The starting design is a 124-residue nanobody against an anti-anti-sigma factor from the Bacteroidota/Chlorobiota group. Nothing here is measured: every structure and outcome is a computed prediction.

Target: MEFKTENIELNGQTFTSVILDDESPGLSKLSELKQIILEKLETGQKFIAIDLGSVSNMNSSGLGILISCLKSVKEFQGEFVLLNPCDKLRHIFQITKLDSVFNII

Starting design: QVQLVESGGGLVQAGGSLTLSCVASGRTFGIVAIGWFRQAPGKEREFVAAIYILVDHTNYADSVKGRFTISRDDAKNTVYLQMNSLKPEETAVYYCAAWDLGIGSPVGDIYHYWGQGTQVTVSS

Backbone model:
């Protein structure tokens, strides 16, 4: 499982940003993302971001995996942020009511 | 397979209160969220409230905020909708619905299992 990652600063805190470089990630790709996030949490990286800048679509299973990622980060007492969603993906979060669940920047 | 059964509907005067129950059974381990929806005659079904069980988060339609409360009892696999200060325009069939992680669908259809509905009638 390989995802490009980088460190970024958000409000004075360093986050590990995992880049989701897939326009329409399926369940398999998002399950791999979840696994990478778990590995980072287990090594002490509790401030996690996912960069959604390349994503334009996601189905209900994919959204469910993102909720599962949030759950894991909260269990490690960390913070979880979604970065750079395009207008289409922001609309998906709005119609599914997930814009109140996630911290979106 | 998940089955959802609503109860608690009935006739109530405007300004009154009702509590709806949604009991879930079957393979419930994949459920991400339970939502309440309502449909008045001749209208499209509309969102009322949801509880995102996985992250313990609640969400409400603007029209019901401050009056309705969604909650759960995990031991009974039951989600409740407490409805206070009911208005006549809230007369509808109320449905509970479940979002299952294991089912991929378009985002307009994320709730995969639906109950039969329970009638709520608010008299003026």
């Amino acid at each position: 499982m390989e995802f490009k990652t980088e460190n970024i600063e958000l409000n004075g805190q360093t986050f590990t940003s995992v880049i989701l470089d897939d326009e329409s990630p399926g369940l398999s790709k998002l399950s791999e993302l979840k696994q990478i996030i778990l590995e980072k949490l287990e090594t002490g990286q509790k401030f996690i971001a996912i960069d959604l800048g390349s994503v334009s679509n996601m189905n209900s299973s994919g959204l469910g995996i993102l909720i599962s990622c949030l759950k894991s980060v909260k269990e490690f007492q960390g913070e979880f942020v979604l970065l750079n969603p395009c207008d289409k993906l922001r609309h998906i979060f709005q119609i599914t009511k997930l814009d109140s669940v996630f911290n979106i920047i | 397979q998940v089955q959802l059964v609503e109860s608690g509907g009935g006739l109530v005067q405007a300004g009154g209160s009702l509590t709806l129950s949604c009991v879930a059974s079957g393979r419930t381990f994949g459920i991400v969220a339970i939502g309440w929806f309502r449909q008045a005659p001749g209208k499209e079904r509309e969102f009322v409230a949801a509880i995102y069980i996985l992250v313990d988060h609640t969400n409400y339609a603007d029209s019901v905020k401050g009056r309705f409360t969604i909650s759960r009892d995990d031991a009974k696999n039951t989600v409740y909708l407490q409805m206070n200060s009911l208005k006549p325009e809230e007369t509808a069939v109320y449905y509970c619905a479940a979002w299952d992680l294991g089912i991929g669908s378009p985002v307009g259809d994320i709730y995969h299992y639906w109950g039969q509905g329970t009638q709520v009638t608010v008299s003026s």

Numbering is sequential along each chain, not by an antibody scheme. The binder's CDR2 lies against target Ile67, Leu70, Lys71 and the stretch from Thr96 to Val101. Its CDR3 covers a hydrophobic helical surface and hydrogen-bonds to target Ser60 and Ser61. Each candidate is built on and compared with the reference, the best design so far.

Q: Do glutamine in place of Leu54, histidine in place of Trp99 and asparagine in place of Val107 leave binding unchanged?

A: No, predicted binding falls steeply, and no reliable pose emerges. All three original side chains cover hydrophobic surface, with Trp99 against target Leu63, Ile67 and Leu98. Polar replacements probably suit it poorly.

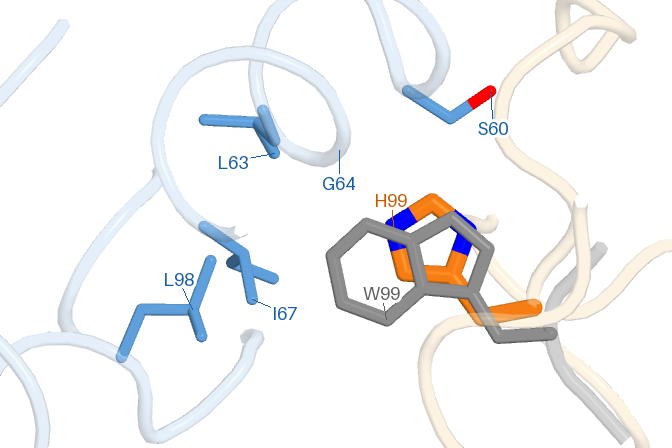
Histidine (orange) in place of Trp99 (gray), with target Leu63, Ile67 and Leu98 (blue). Each close-up shows one of several predicted models, with close polar atoms joined by dashes; the text goes by what most predictions agree on, which may be fewer bonds.

Q: What happens to binding with tyrosine in place of Leu54 and tryptophan in place of His57?

A: It likely drops sharply. Tyrosine adds contact with target Ser68, but tryptophan loses both of histidine's hydrogen bonds to target Ser100. Binder Val55 and Phe47 also lose contacts, suggesting that the bulkier rings shift the fit.

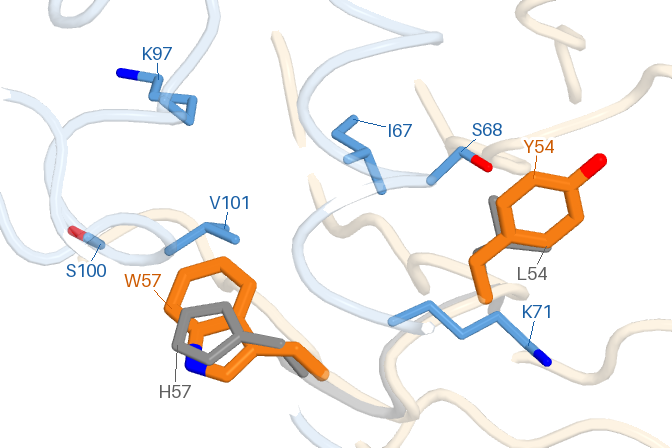
Tyrosine in place of Leu54 and tryptophan in place of His57, with target Ser68, Lys71 and Ser100.

Q: Are asparagine in place of His57 and arginine in place of Val107 together enhancing, neutral or detrimental?

A: Strongly detrimental, as modelled. The bonds to target Ser100 from position 57 vanish. Valine nestles among target Leu63, Ile92 and Ile95, whereas arginine finds no lasting partner, plausibly because a long, charged chain fits badly there.

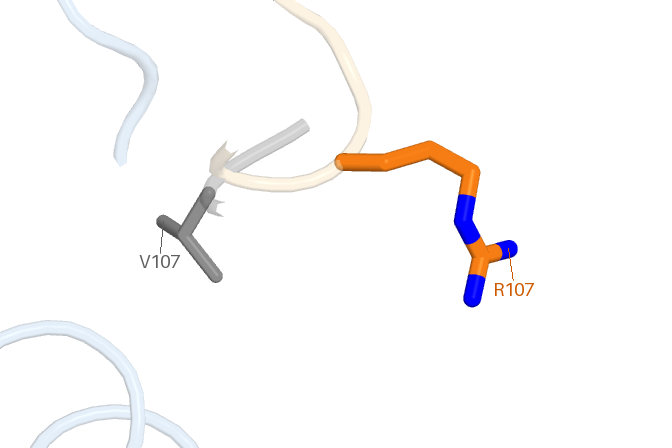
Arginine in place of Val107, with the old binder overlaid on the new pose and no target residue near enough to draw.

Q: Do glutamine in place of Trp99, tyrosine in place of Gly102 and leucine in place of Ser105 reduce binding?

A: Yes, the predicted loss is large, and the binder cannot be placed confidently. In the reference, Gly102 only grazes target Ser61, while Trp99 and Ser105 bond to target Ser60. Removing their indole and hydroxyl may unseat CDR3.

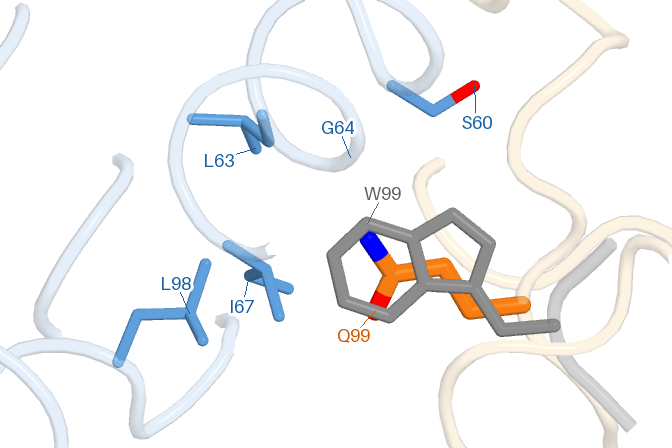
Glutamine in place of Trp99, with target Ser60, Leu63 and Leu98.

Q: Do phenylalanine in place of Val32 and glutamine in place of binder Asn59 leave binding unchanged?

A: No, expected binding is far lower, with no dependable pose. Val32, in CDR1, touches target Ile67, and the asparagine bonds to target Lys97 and Ser100. Larger side chains may upset that spacing.

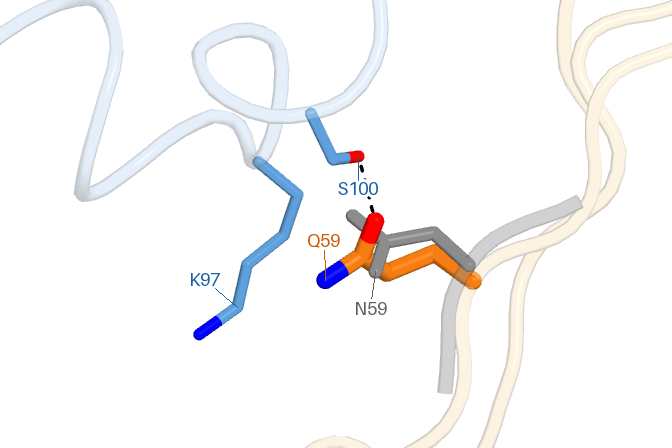
Glutamine in place of binder Asn59, with target Lys97 and Ser100.

Q: What happens to binding with valine in place of Leu54, methionine in place of Val55 and threonine in place of Gly104?

A: It likely falls a long way. Valine no longer reaches target Ile67, and methionine gains target Val101 but loses Lys71 and Lys74. Threonine adds contact with target Asn59, which apparently cannot offset the altered CDR2 fit.

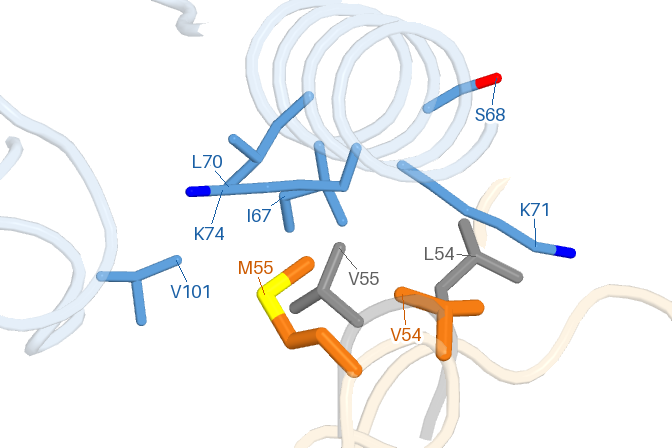
Methionine in place of Val55 and valine in place of Leu54, with target Ile67, Leu70 and Lys71.

Q: Are tryptophan in place of Tyr52 and isoleucine in place of Val107 enhancing, neutral or detrimental?

A: Detrimental to predicted affinity. Tryptophan touches more residues but lacks tyrosine's bond to the target Thr96 backbone, and isoleucine also loses touch with Thr96. The extra bulk may disturb the packing.

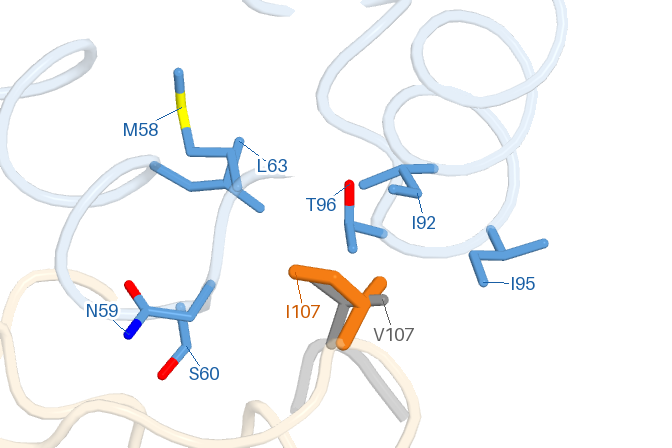
Isoleucine in place of Val107, with target Leu63, Ile92, Ile95 and Thr96.

Q: Do proline in place of Val32 and arginine in place of Tyr52 reduce binding?

A: Yes, severely in the prediction, leaving the pose uncertain. Arginine puts a charge where a ring rests on target Leu98 and Val101, and proline may distort CDR1 beside target Ile67.

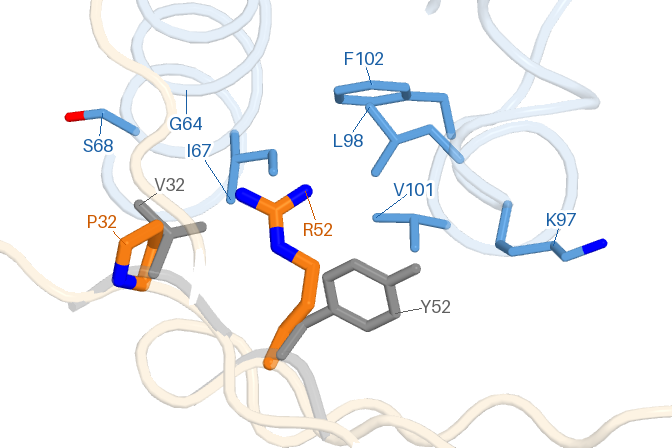
Arginine in place of Tyr52 and proline in place of Val32, overlaid on the earlier pose with target Ile67, Leu98 and Val101.

Q: Do serine in place of Trp99 and proline in place of Gly104 leave binding unchanged?

A: No, computed binding plunges, and no clear pose remains. Serine is probably too small to cover tryptophan's hydrophobic patch. Proline may disrupt the backbone bond that glycine makes to target Ser61.

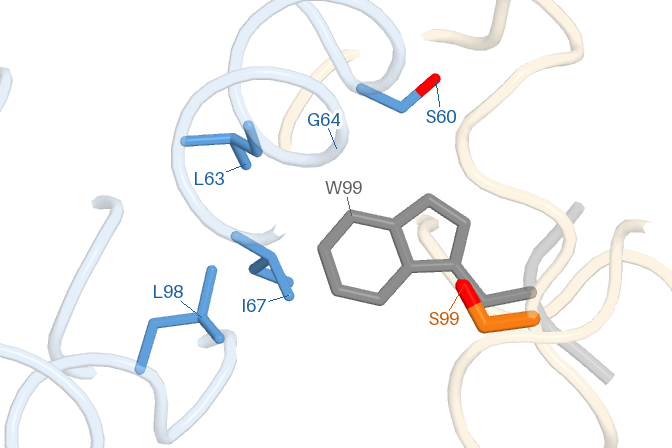
Serine in place of Trp99, with target Leu63, Ile67 and Leu98.

Q: What happens to binding with tyrosine in place of Leu54, methionine in place of Val55 and aspartate in place of Ile110?

A: It likely declines heavily. With no trustworthy pose, the cause is conjecture: CDR2 grows bulkier beside target Ile67 and Lys71, and a charge replaces isoleucine's packing against target Ser60 and Thr96.

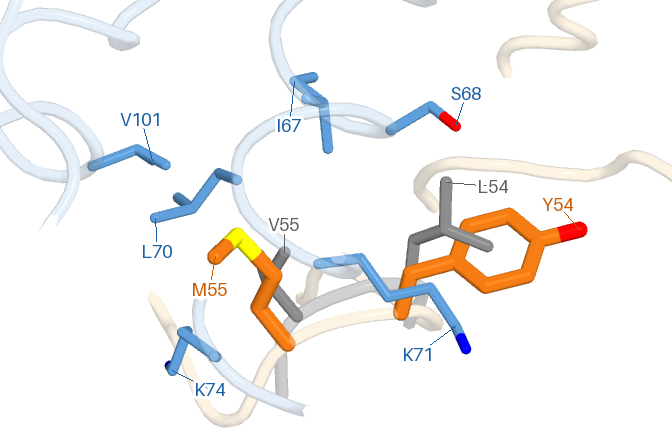
Methionine in place of Val55 and tyrosine in place of Leu54, overlaid on the earlier pose with target Ile67, Leu70 and Lys71.

Q: Are asparagine in place of Leu54 and leucine in place of Ser105 enhancing, neutral or detrimental?

A: Detrimental, by prediction. Asparagine keeps target Lys71 but loses Ile67. Leucine preserves the backbone bonds to target Ser60 but has no hydroxyl for the side-chain bond. Either loss could matter.

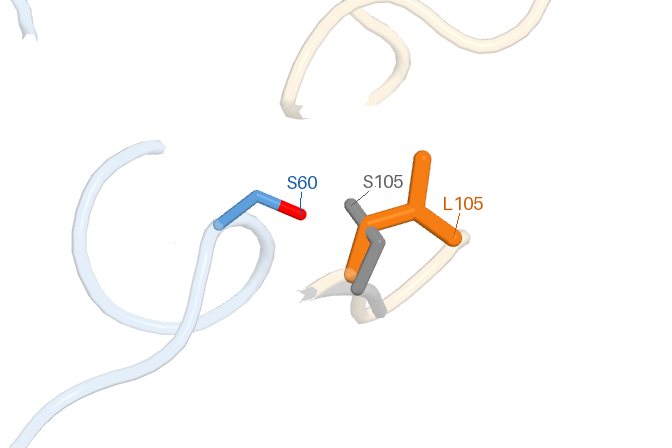
Leucine in place of Ser105, with target Ser60.

Q: Do arginine in place of Tyr52 and threonine in place of Val55 reduce binding?

A: Yes, modelled binding is much weaker and the pose unresolved. Both edits add polarity opposite hydrophobic target residues, Leu98 and Val101 for the first, Ile67 and Leu70 for the second, a probable mismatch.

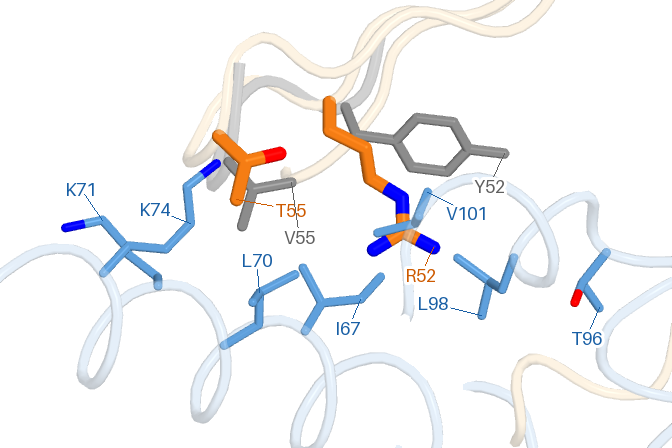
Arginine in place of Tyr52 and threonine in place of Val55, overlaid on the earlier pose with target Leu70, Leu98 and Val101.

Q: Do phenylalanine in place of Tyr52, proline in place of Leu101 and alanine in place of Gly104 leave binding unchanged?

A: No, predicted binding goes up, and this candidate becomes the reference. Phenylalanine loses the bond to target Thr96 but keeps Leu98 and Val101 and adds Lys97. Proline retains target Ser61 and Gly64 while losing Ile65, and alanine makes no steady contact. The contacts do not explain the gain, though proline and alanine may stiffen CDR3.

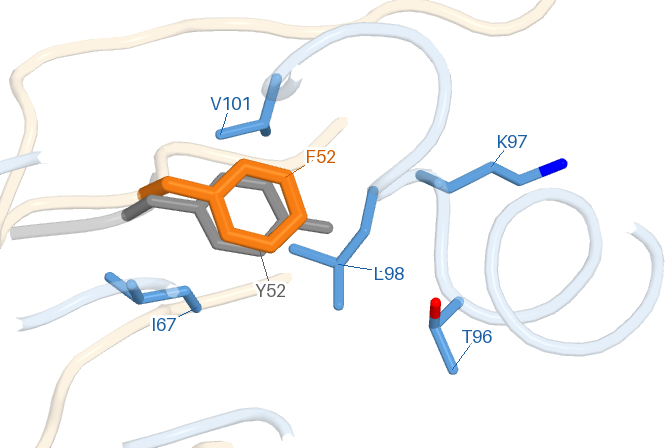
Phenylalanine in place of Tyr52, with target Thr96, Lys97, Leu98 and Val101.

Q: What happens to binding with threonine in place of Ser105 and proline in place of Val107?

A: It likely goes up, and both edits carry forward. Ser105 only brushes target Ser60 in the reference, whereas threonine bonds to it through backbone and hydroxyl. Proline keeps valine's contacts with target Asn59 and Ile92. Together they may steady the loop.

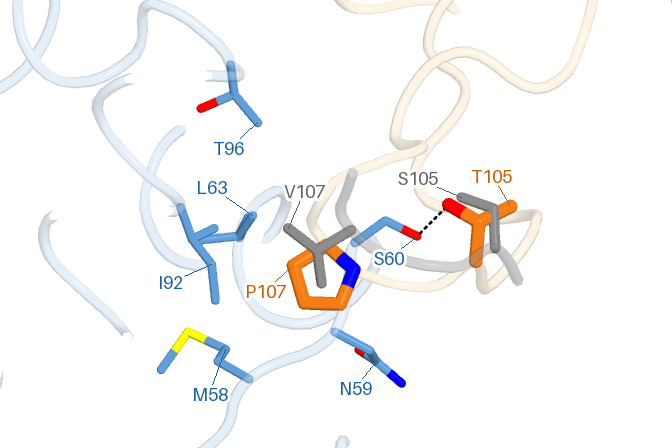
Proline in place of Val107 and threonine in place of Ser105, with target Asn59, Ser60 and Ile92.

Q: Are aspartate in place of binder Asn59, phenylalanine in place of Pro101 and asparagine in place of Ala104 enhancing, neutral or detrimental?

A: Detrimental to computed affinity. Aspartate gives up the bond to target Ser100, and phenylalanine trades a backbone bond to target Ser61 for contact with Ile65. New bonds from binder Asn104 to target Asn59 and Ser61 seem insufficient compensation.

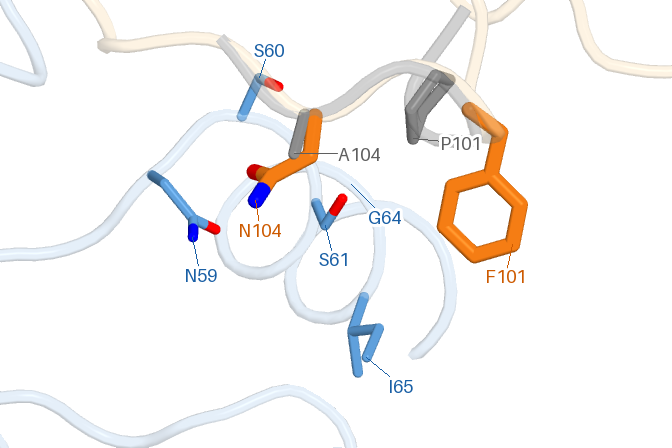
Phenylalanine in place of Pro101 and asparagine in place of Ala104, with target Asn59, Ser61 and Ile65.

Q: Do tyrosine in place of Leu54, threonine in place of His57 and histidine in place of Pro101 reduce binding?

A: Yes, a large drop is predicted. Binder positions 54 and 101 keep their partners, but threonine loses all contact with target Ser100. That makes it the likeliest cause, though the edit is not isolated.

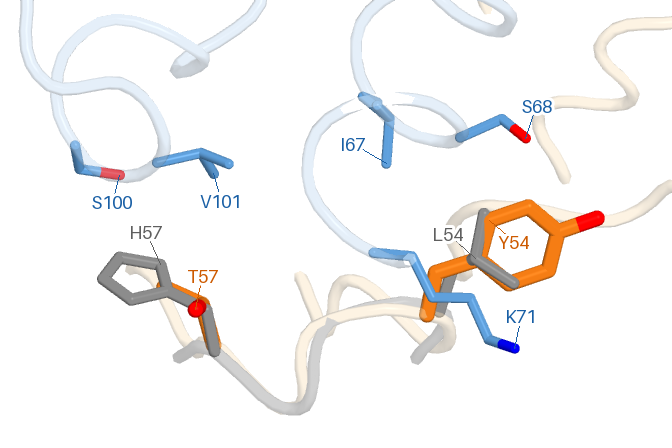
Tyrosine in place of Leu54 and threonine in place of His57, with target Ile67, Lys71 and Ser100.

Q: Do isoleucine in place of binder Asn59, methionine in place of Ile103 and arginine in place of Thr105 leave binding unchanged?

A: No, expected binding goes down. Methionine and arginine keep their backbone bonds to target Ser60. The cost probably lies in two missing side-chain bonds, asparagine's to target Ser100 and threonine's to target Ser60.

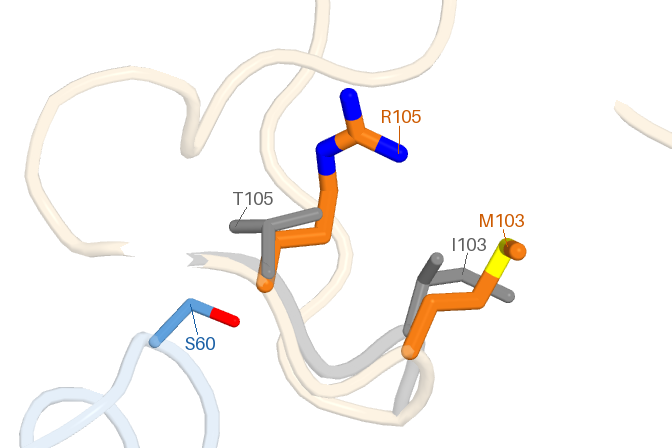
Arginine in place of Thr105 and methionine in place of Ile103, with target Ser60.

Q: What happens to binding with glutamate in place of Leu54 and glutamine in place of Ala104?

A: It likely stays about level, so the reference stands. Glutamate keeps leucine's contacts and adds a salt bridge to target Lys71, while glutamine bonds to target Asn59. Binder Pro101 and Thr105 lose backbone bonds, perhaps cancelling those gains.

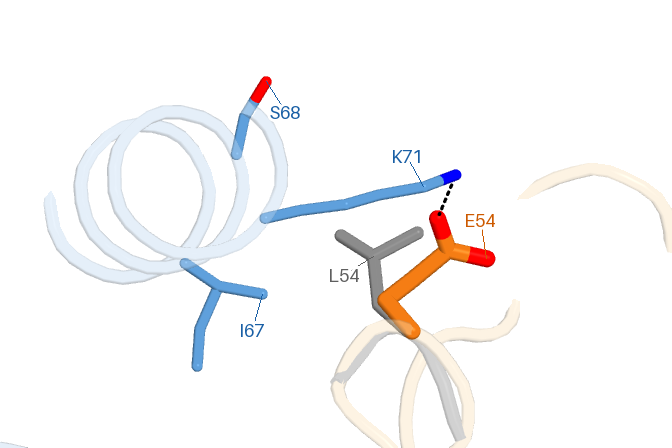
Glutamate in place of Leu54, with target Ile67, Ser68 and Lys71.

Q: Are glutamate in place of Gly108 and leucine in place of Ile110 enhancing, neutral or detrimental?

A: Enhancing, as predicted, and both are kept. Glutamate rests against target Ile95, presumably through its methylene groups, where glycine hardly reaches. Leucine maintains contact with target Ser60 and Thr96, and binder Ala104 gains a backbone bond to target Ser61. Neither edit can be credited alone.

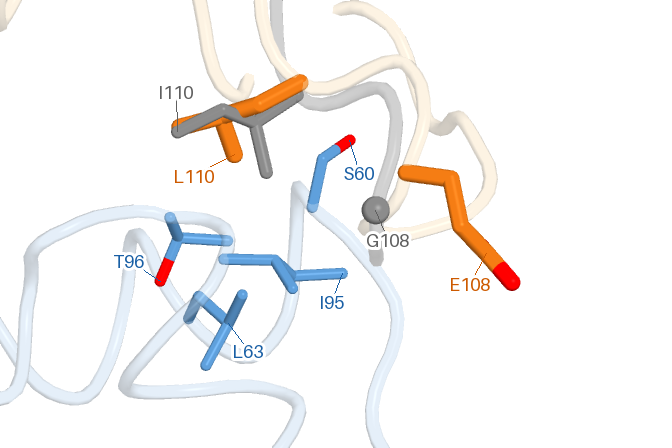
Leucine in place of Ile110 and glutamate in place of Gly108, with target Ser60, Ile95 and Thr96.

This candidate is the best overall, predicted to be far better than the start, with a confidently modelled interface. Its new residues are Phe52, Pro101, Ala104, Thr105, Pro107, Glu108 and Leu110.

Final design: QVQLVESGGGLVQAGGSLTLSCVASGRTFGIVAIGWFRQAPGKEREFVAAIFILVDHTNYADSVKGRFTISRDDAKNTVYLQMNSLKPEETAVYYCAAWDPGIATPPEDLYHYWGQGTQVTVSS

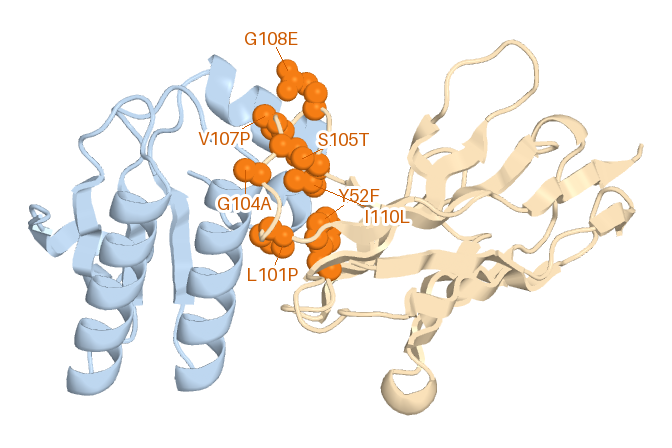
The final complex, with the target pale blue, the binder pale orange and changed side chains as orange spheres.

The predictions favor a binder that covers the target's hydrophobic helices and hydrogen-bonds to the serines beside them. Binder Trp99 and Phe52 supply aromatic rings over target Ile67 and Leu98. Binder Val55 and a position 54 long enough to reach target Ile67 extend that cover, while Pro107, Glu108 and Leu110 meet target Ile92, Ile95 and Thr96 respectively.

For the polar contacts, they favor binder His57 and Asn59 facing target Ser100, and a small hydroxyl side chain at binder position 105 facing target Ser60. Compact residues such as binder Pro101 and Ala104 appear to suit the backbone bonds to target Ser61.

They disfavor replacing binder Trp99 or His57, placing arginine at 52 or 107, and trading away side-chain bonds to the serines. Because every candidate combines edits, these preferences for single positions remain inferences.